Researcher: Our target is an RlpA-like protein with a double-psi beta-barrel domain, from the fungus Ceraceosorus; the sequence may be just one domain of it. The binder is a 90-residue minibinder. The site is an exposed strand flanked by loops, with charges of both signs scattered among greasy patches.

Target sequence: MRARDGNHHHHSHKKANNRIKTGAKITFYAVRPHHHSGEQLAKPSCGGSTPKDEDMIAAAPANSPAKCGDHVTIKHGSKEVTVKVIDTCEGCPKMGLDLSKGAFQKLATLDAGVIEGAQFWIN

Starting binder: MSLAEEIRRNLEGLRLTVEERYGDLTLTFYIRLEPDEDDPLMYRLKLGVVVRRGRYRETHVYRYKVPKDGLELVVRIVERAEREILEENR

A model of the two together, with the target as the first chain:
């Protein structure tokens, strides 16, 4: 049971609203796991194993509020997806996220290419 | 200057960005090398190729370990990625 202190809505409401990022540009990337003889795959920037396109993962730009290992929820219209930041995005704007194909498909078809004006928050 | 020549001349800082245009298709190569944490003789190569046509945008991400003296391997990897992406986007 949660304790109540009367008039506390300002701090809780303001804190929750300030955590939501708006105007986000959401793109997707293809993981290219193929290699030829003599080549060796490397892990993503944040570590871990080689991901697959179906994993719920993202790359974020270096100046993103979302950092390595963060779980981020993206909302677009009535749809949302939660992803783990595992890599860096070299071509993203500050409020951009580059999702795996699988994660992007939770929000829109791949034919959309880019989602503008999305929301996201770090969990 | 060819993509290979750009890489050979300009990857000394371990970071290079090259843009190539093919009609209405634009490819931007983000080429990054970082020391490998586990093997001091290796770099981690991150290659991001952003494909744009009009408002459409898709990124292809390749990650390899390459020897620190493996510049020609980096060239071959990037050239192969370019050929594959161009073929996919004819």
């Amino acid at each position: 049971m949660r304790a109540r202190d009367g008039n506390h809505h300002h701090h809780s409401h303001k804190k929750a609203n300030n955590r939501i990022k708006t105007g986000a540009k959401i793109t997707f990337y293809a993981v290219r796991p193929h290699h030829h003889s003599g080549e060796q795959l490397a892990k993503p920037s944040c570590g871990g194993s080689t991901p697959k396109d179906e994993d719920m993962i993202a790359a974020a730009p270096a100046n993103s509020p979302a950092k390595c290992g963060d779980h981020v929820t993206i909302k677009h219209g009535s749809k949302e997806v939660t992803v783990k930041v595992i890599d860096t995005c070299e071509g993203c704007p500050k409020m951009g996220l580059d999702l795996s194909k699988g994660a992007f498909q939770k929000l829109a078809t791949l034919d959309a290419g880019v989602i503008e004006g999305a929301q996201f928050w770090i969990n | 200057m060819s993509l290979a020549e750009e890489i050979r001349r300009n990857l000394e800082g371990l970071r290079l960005t090259v843009e190539e245009r093919y009609g209405d298709l634009t490819l931007t190569f983000y080429i990054r090398l970082e020391p490998d944490e586990d093997d001091p003789l290796m770099y981690r190569l991150k290659l991001g190729v952003v494909v744009r046509r009009g408002r459409y945008r898709e990124t292809h991400v390749y990650r390899y370990k390459v020897p620190k003296d493996g510049l020609e391997l980096v060239v071959r990897i990037v050239e192969r990625a370019e050929r594959e992406i161009l073929e996919e986007n004819r």

What does the binder meet there?

Modeller: Mostly, its strand 4 lies along the target. The backbone of T59, V61, R63 and K65 pairs with target F28, A30, R32, A42 and Q40, while side chains reach target charges: R32 and K101 are positive, D87 and E90 negative. Everything here, structures and outcomes alike, is computed; nothing has been measured in a laboratory.

Researcher: The first round makes two substitutions together, M42Y on strand 3 and V61M on strand 4. What happens?

Modeller: The pair is predicted to be strongly beneficial, so both are carried forward in the best design so far. V61 rests on target Y29; M61 keeps that contact and the backbone pairing with A30 and R32, and also reaches D87. A longer side chain probably covers more surface here. Residue 42 only grazes Q40 before and after, and since the two changes came together, neither can claim the gain.

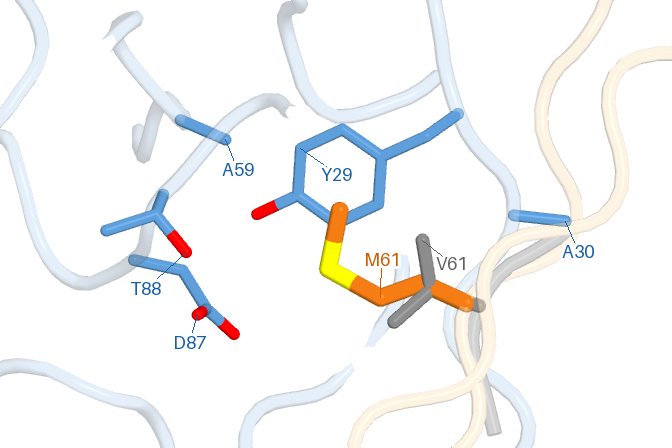
V61M, with the old side chain in gray, the new one in orange and target residues Y29, A30, A59, D87 and T88 in blue. Dashes in these pictures mark polar contacts in a single prediction; the text follows the consensus of the predictions, so the two can differ.

Researcher: Next, E58D on strand 4. The charge stays, but the side chain gets shorter. Does that matter?

Modeller: A great deal: it is expected to reduce affinity sharply, and E58 stays. E58 lies against target F28 and forms a salt bridge with K101. The model finds no trustworthy placement for the D58 version, so its contacts can't be read. Perhaps the shorter acid no longer spans the distance to K101.

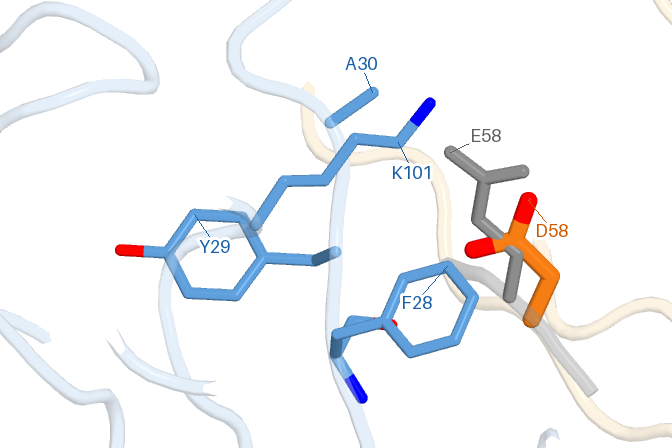
E58D, near target residues F28, Y29, A30 and K101.

Researcher: Y30F, on strand 2, removes only a hydroxyl. What does that do?

Modeller: It is predicted to be neutral, so the best design so far doesn't change. Y30 sits against target E90 and G91, and F30 does the same. The ring seems to supply the contact, with the hydroxyl adding little.

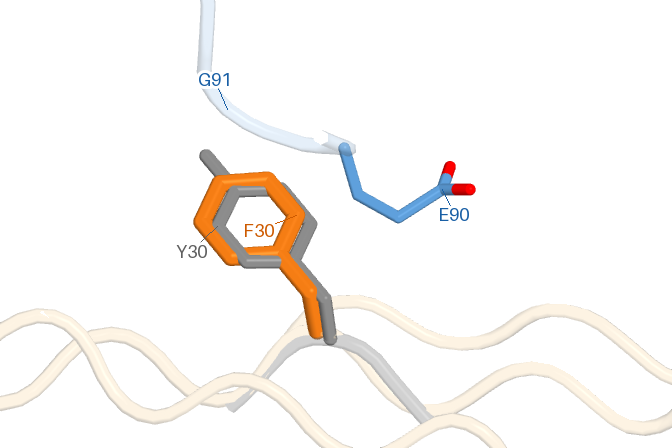
Y30F, facing target residues E90 and G91.

Researcher: Returning to position 61, M61Y swaps a flexible chain for a large aromatic one. Better or worse?

Modeller: Neither; the predicted effect is negligible, and M61 is kept. Y61 still covers Y29 and D87, adds A59, and hydrogen-bonds to D98. But T59 next door gives up its own hydrogen bond to D98, so the new contact may largely replace an old one.

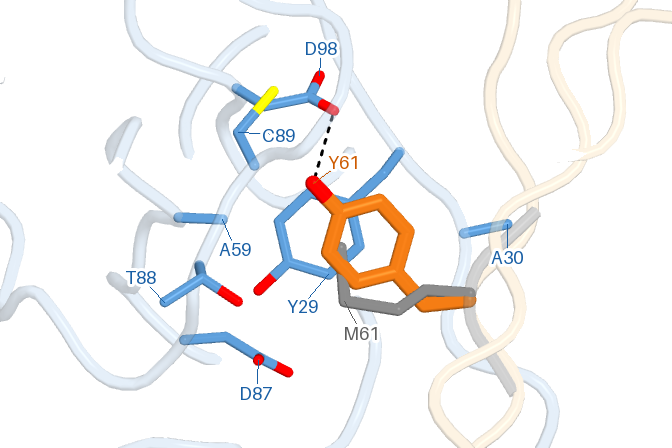
M61Y, among target residues Y29, A30, A59, D87, T88, C89 and D98.

Researcher: This round pairs Y30F with R63Q, which takes a positive charge off strand 4. How does the pair fare?

Modeller: The modelled interface deteriorates badly, and neither change is kept. R63 packs on target A42 and forms a salt bridge with D87, which a neutral glutamine cannot do. Y30F was neutral alone, so suspicion falls on R63Q, though it wasn't tested by itself. No reliable pose emerges for the double variant, so its actual contacts are unknown.

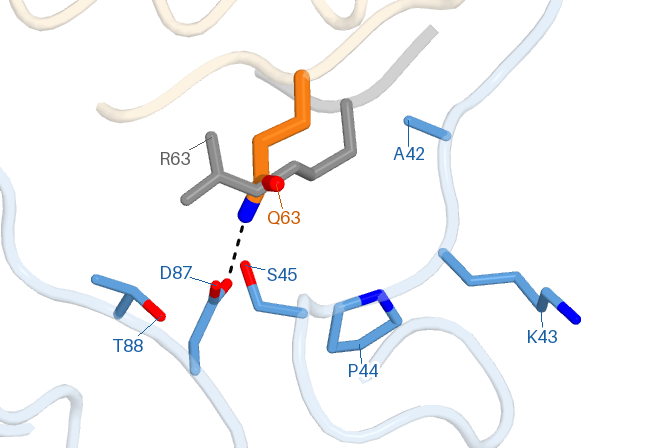
R63Q, near target residues A42, K43, P44, S45, D87 and T88.

Researcher: Now H60L, also on strand 4, where H60 hydrogen-bonds to target R32 and lies against it. What does leucine do?

Modeller: It is predicted to bind better, by a clear margin, and H60L joins M42Y and V61M in the best design so far. L60 gives up the hydrogen bond but still covers R32, and the neighboring Y62 now hydrogen-bonds to R32. A nonpolar side chain seems to suit this spot better than histidine.

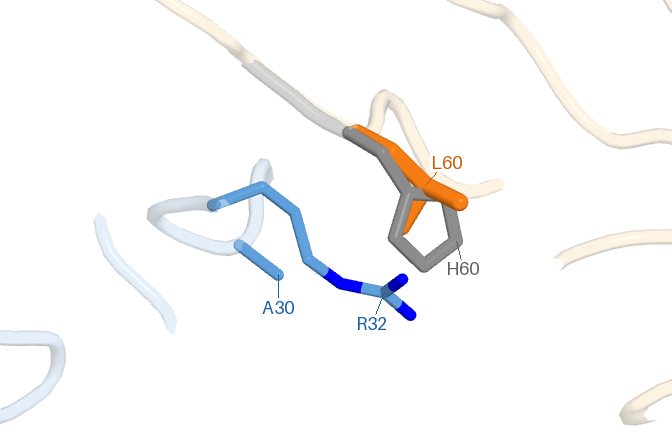
H60L, beside target residues A30 and R32.

Researcher: K65L is near the end of strand 4. Is the lysine's charge needed?

Modeller: Apparently not: the substitution is predicted to be neutral, and K65 remains by default. The backbone pairing with target Q40 is unchanged. K65 also packs on Q40 through its side chain; L65 does so too and touches A42. Both are long enough to cover this patch, which may be why they come out level.

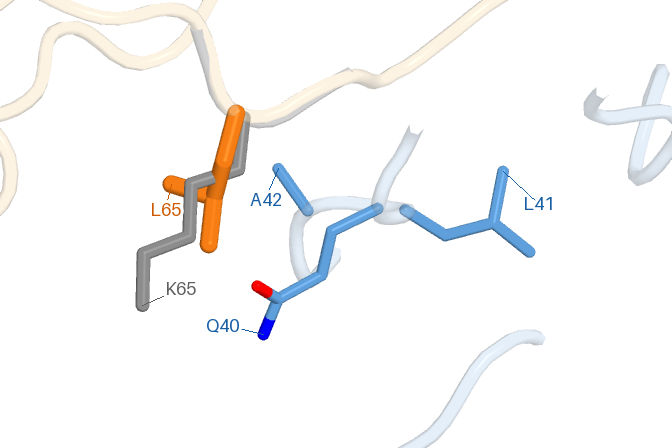
K65L, over target residues Q40, L41 and A42.

Researcher: E58R goes back to the position facing K101, this time reversing the charge. What is the result?

Modeller: It is predicted to impair binding severely, so E58 stays again. R58 still lies against F28, but the salt bridge with K101 is gone and the new positive charge sits close to target R32. Like charges repel, which plausibly accounts for much of the loss.

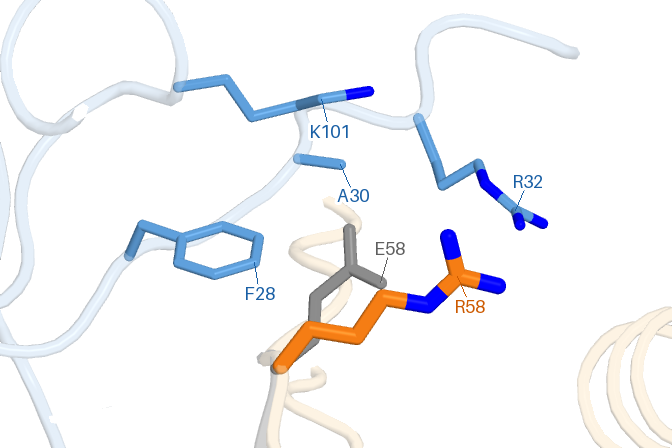
E58R, with target residues F28, A30, R32 and K101.

Researcher: Two substitutions again: Y30W on strand 2 and R44I on strand 3. Do they help?

Modeller: No, the pair is predicted to bind worse, and the best design so far stands. W30 keeps the contact with E90 and G91, and I44 still touches A42 while relieving R44's closeness to the positive K43. Elsewhere, though, two salt bridges disappear: D38 with K43, and K46 with E90. Those losses may explain the drop, but the pair can't be split into separate effects.

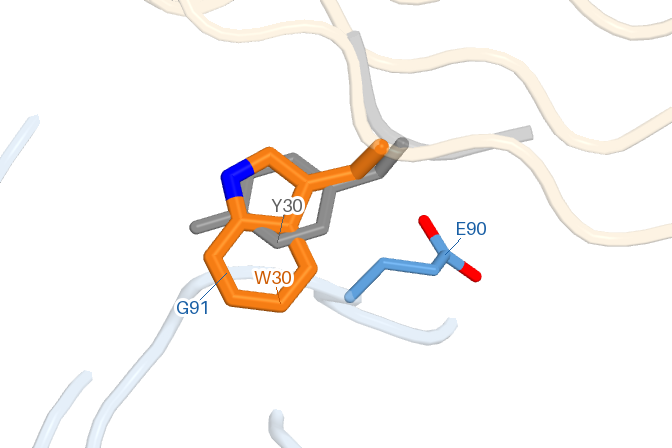
Y30W, against target residues E90 and G91.

Researcher: L60A trims the leucine that was carried forward. Is its bulk important?

Modeller: Not by this prediction, which shows no real change; L60 is retained. A60 still rests on target R32. Together with H60L, this suggests that being nonpolar matters more here than being large.

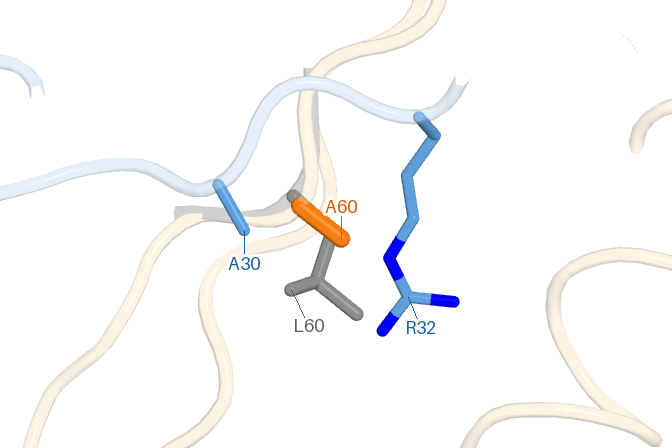
L60A, at target residues A30 and R32.

Researcher: The next round combines Y30F with M61V, which puts the starting valine back at 61. What follows?

Modeller: A large predicted loss of affinity, so M61 and Y30 both stay. F30 holds its place on E90 and G91. V61 keeps Y29 and the backbone pairing but no longer reaches D87. Y30F was neutral in an earlier background, so the shorter side chain at 61 is the likelier culprit, though the pairing leaves some doubt.

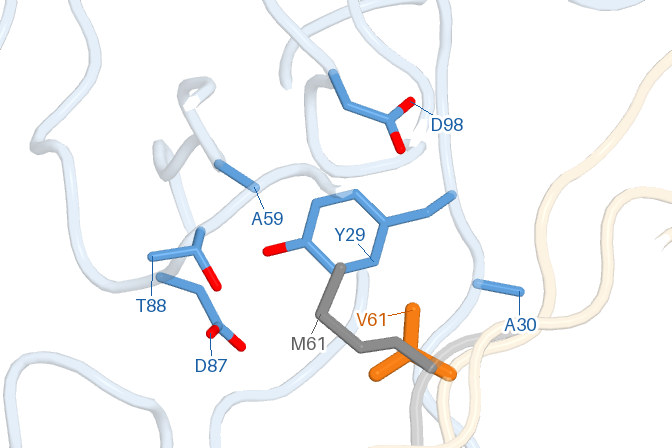
M61V, near target residues Y29, A30, A59, D87, T88 and D98.

Researcher: Helix 2 now: E88Y replaces an acid that forms a salt bridge with target R32. Can an aromatic ring stand in?

Modeller: It doesn't seem so; the substitution is predicted to be highly deleterious, and E88 is kept. Y88 makes no lasting contact with the target, so the salt bridge goes with nothing in its place. K46 does pick up a salt bridge with D87, but that evidently doesn't compensate.

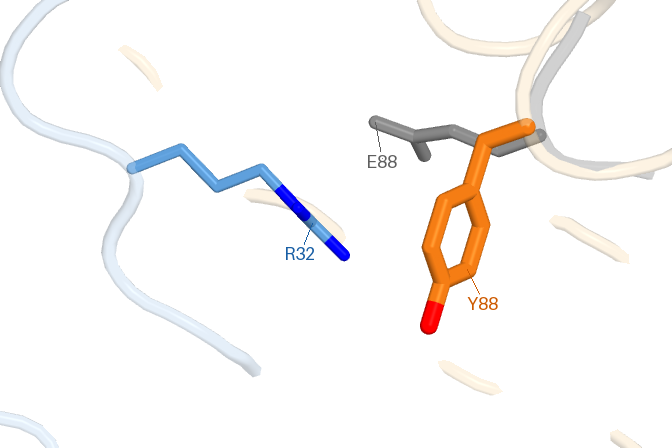
E88Y, across from target residue R32.

Researcher: This one joins R44W on strand 3 with E88F on helix 2. How does it come out?

Modeller: The double variant is expected to bind far worse, and neither change is adopted. Phenylalanine, like tyrosine, can't form E88's salt bridge with R32, so E88F probably contributes. What R44W adds is unclear: R44 packs on A42 beside the like-charged K43, but the model gives no dependable pose showing where W44 goes.

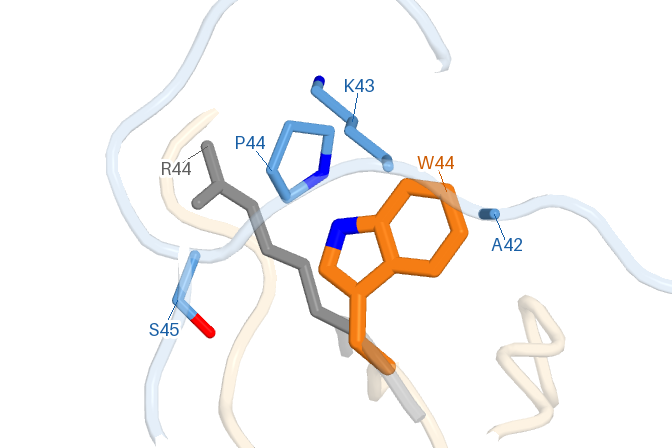
R44W, near target residues A42, K43, P44 and S45.

Researcher: Y42D tests the tyrosine from the first round, on its own. Does losing it matter?

Modeller: Very much, by prediction: binding is strongly impaired, and Y42 stays. That is surprising from the contacts, because Y42 only skims Q40. D42 has no steady contact at all, and M61 loses its hold on D87. Those changes look too small to explain the full drop.

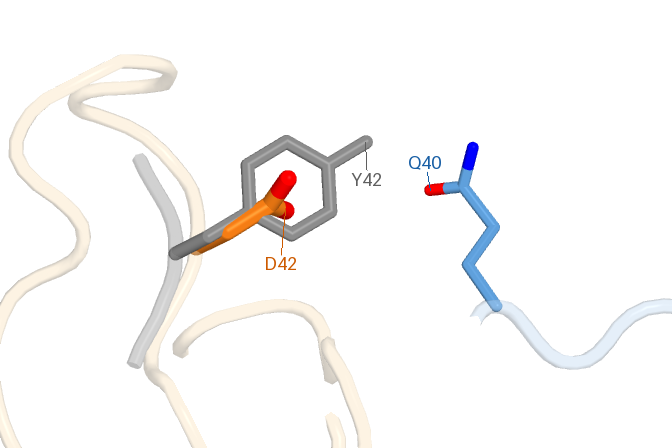
Y42D, next to target residue Q40.

Researcher: Two polar swaps come next: K46Y on strand 3 and Y62Q on strand 4. What do they do together?

Modeller: The modelled interface worsens greatly, so K46 and Y62 remain. K46 forms a salt bridge with E90 and hydrogen bonds to S45 and T88; Y46 merely packs on E90. Y62 covers R32 and hydrogen-bonds to it; Q62 bonds to R32's backbone and shifts its packing to L41. Losing the positive charge at 46 is a reasonable suspect, but the two effects aren't separated.

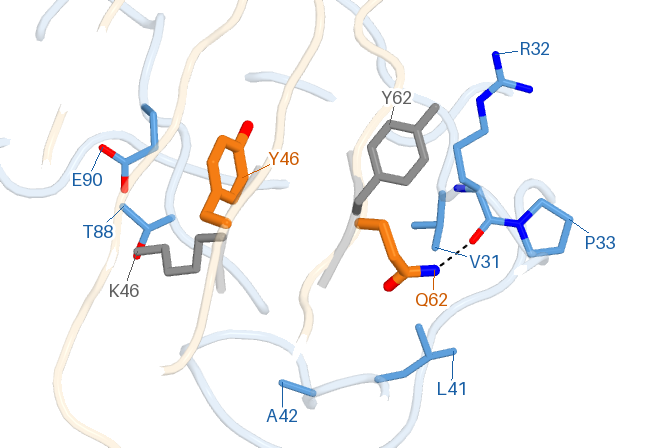
K46Y and Y62Q, with target residues V31, R32, P33, L41, A42, T88 and E90.

Researcher: E84M, on helix 2, removes an acid that has only slight contact with target R32. Is that tolerated?

Modeller: It is not; affinity is expected to fall steeply, and E84 is kept. M84 finds a new surface on H34, yet that doesn't rescue the design. A negative charge near R32 may help even without close contact.

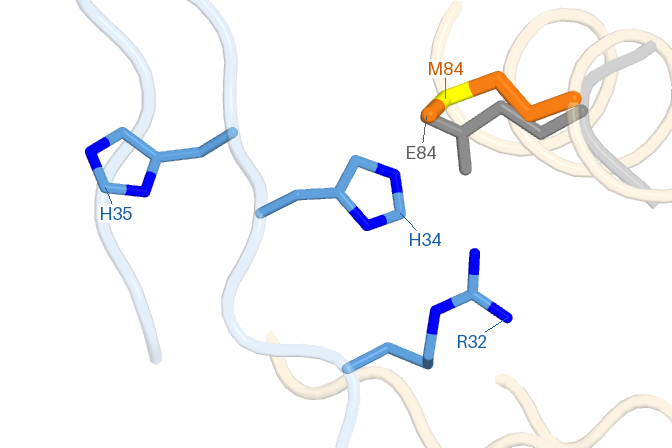
E84M, near target residues R32, H34 and H35.

Researcher: R57V, at the start of strand 4, removes a positive charge lying close to target K25. Does that relief pay off?

Modeller: No, it is predicted to be deleterious, though less drastically than E84M, and R57 stays. The arginine hydrogen-bonds to T27 and packs on T27 and V114. V57 keeps only V114, so losing the T27 contacts probably outweighs any relief from K25.

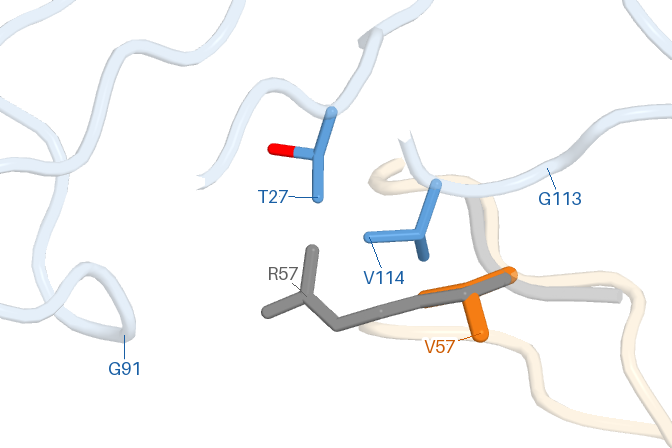
R57V, around target residues T27, G91, G113 and V114.

Researcher: K65S revisits the end of strand 4 with a small polar side chain. Does it match the lysine?

Modeller: It falls short: binding is predicted to be worse, and K65 remains. The listed partners look the same, with S65 still pairing with and touching Q40. The likely difference is size, since serine covers less surface than lysine or leucine.

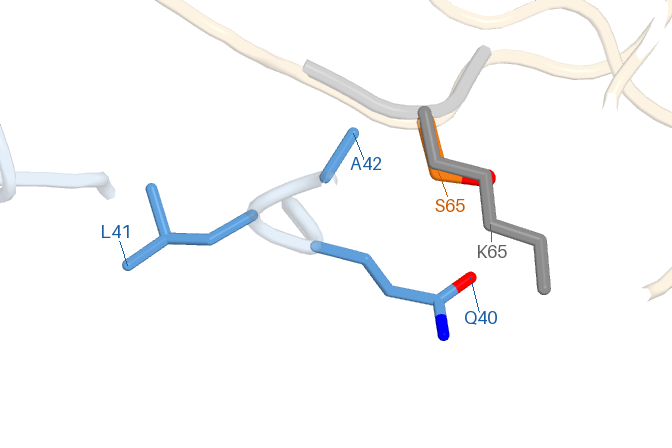
K65S, over target residues Q40, L41 and A42.

Researcher: So which design is the overall best?

Modeller: The one carrying M42Y, H60L and V61M, predicted to bind far better than the starting design. Whether it truly binds is unknown.

Final binder: MSLAEEIRRNLEGLRLTVEERYGDLTLTFYIRLEPDEDDPLYYRLKLGVVVRRGRYRETLMYRYKVPKDGLELVVRIVERAEREILEENR

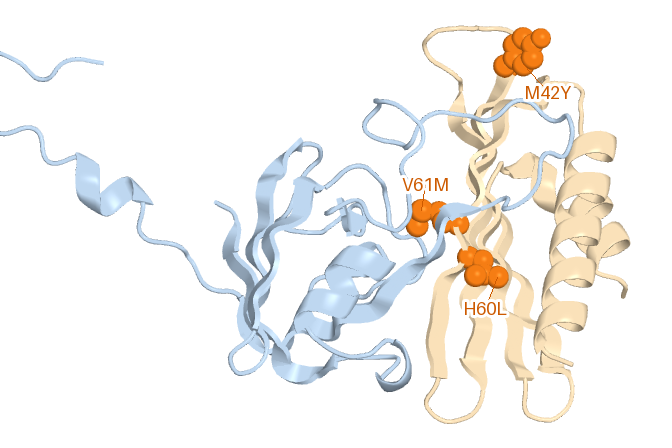
The whole final complex, target in pale blue and binder in pale orange, with the side chains that differ from the start as orange spheres.

Researcher: What, then, does this target want from a binder?

Modeller: The predictions favor a strand laid along F28 to R32 and on to Q40 and A42, with side chains matched to each neighbor. At 58 they favor glutamate, long and negative, facing K101; both a shorter acid and a positive charge are predicted to be costly. At 61 they favor a large side chain, methionine or tyrosine, over Y29 and D87; valine looks too short, though it was only tested alongside other changes. At 60, over R32, leucine and alanine serve equally and histidine less well. At 65, length seems to count more than charge.

Around R32, the predictions favor keeping the acids at 84 and 88 on helix 2. Arginine at 57 is worth keeping for T27. Positive charges at 46 and 63, facing E90 and D87, also look valuable, but they were replaced only in pairs, so that advice is less certain. At 30, an aromatic ring against E90 and G91 is enough, with or without the hydroxyl; tryptophan remains unresolved. Position 44 is unresolved too. Tyrosine at 42 is favored over aspartate, for reasons the contacts don't show.

What to avoid, then, is placing positive charge near R32 and K101, removing acids that face them, or shortening side chains that cover the strand.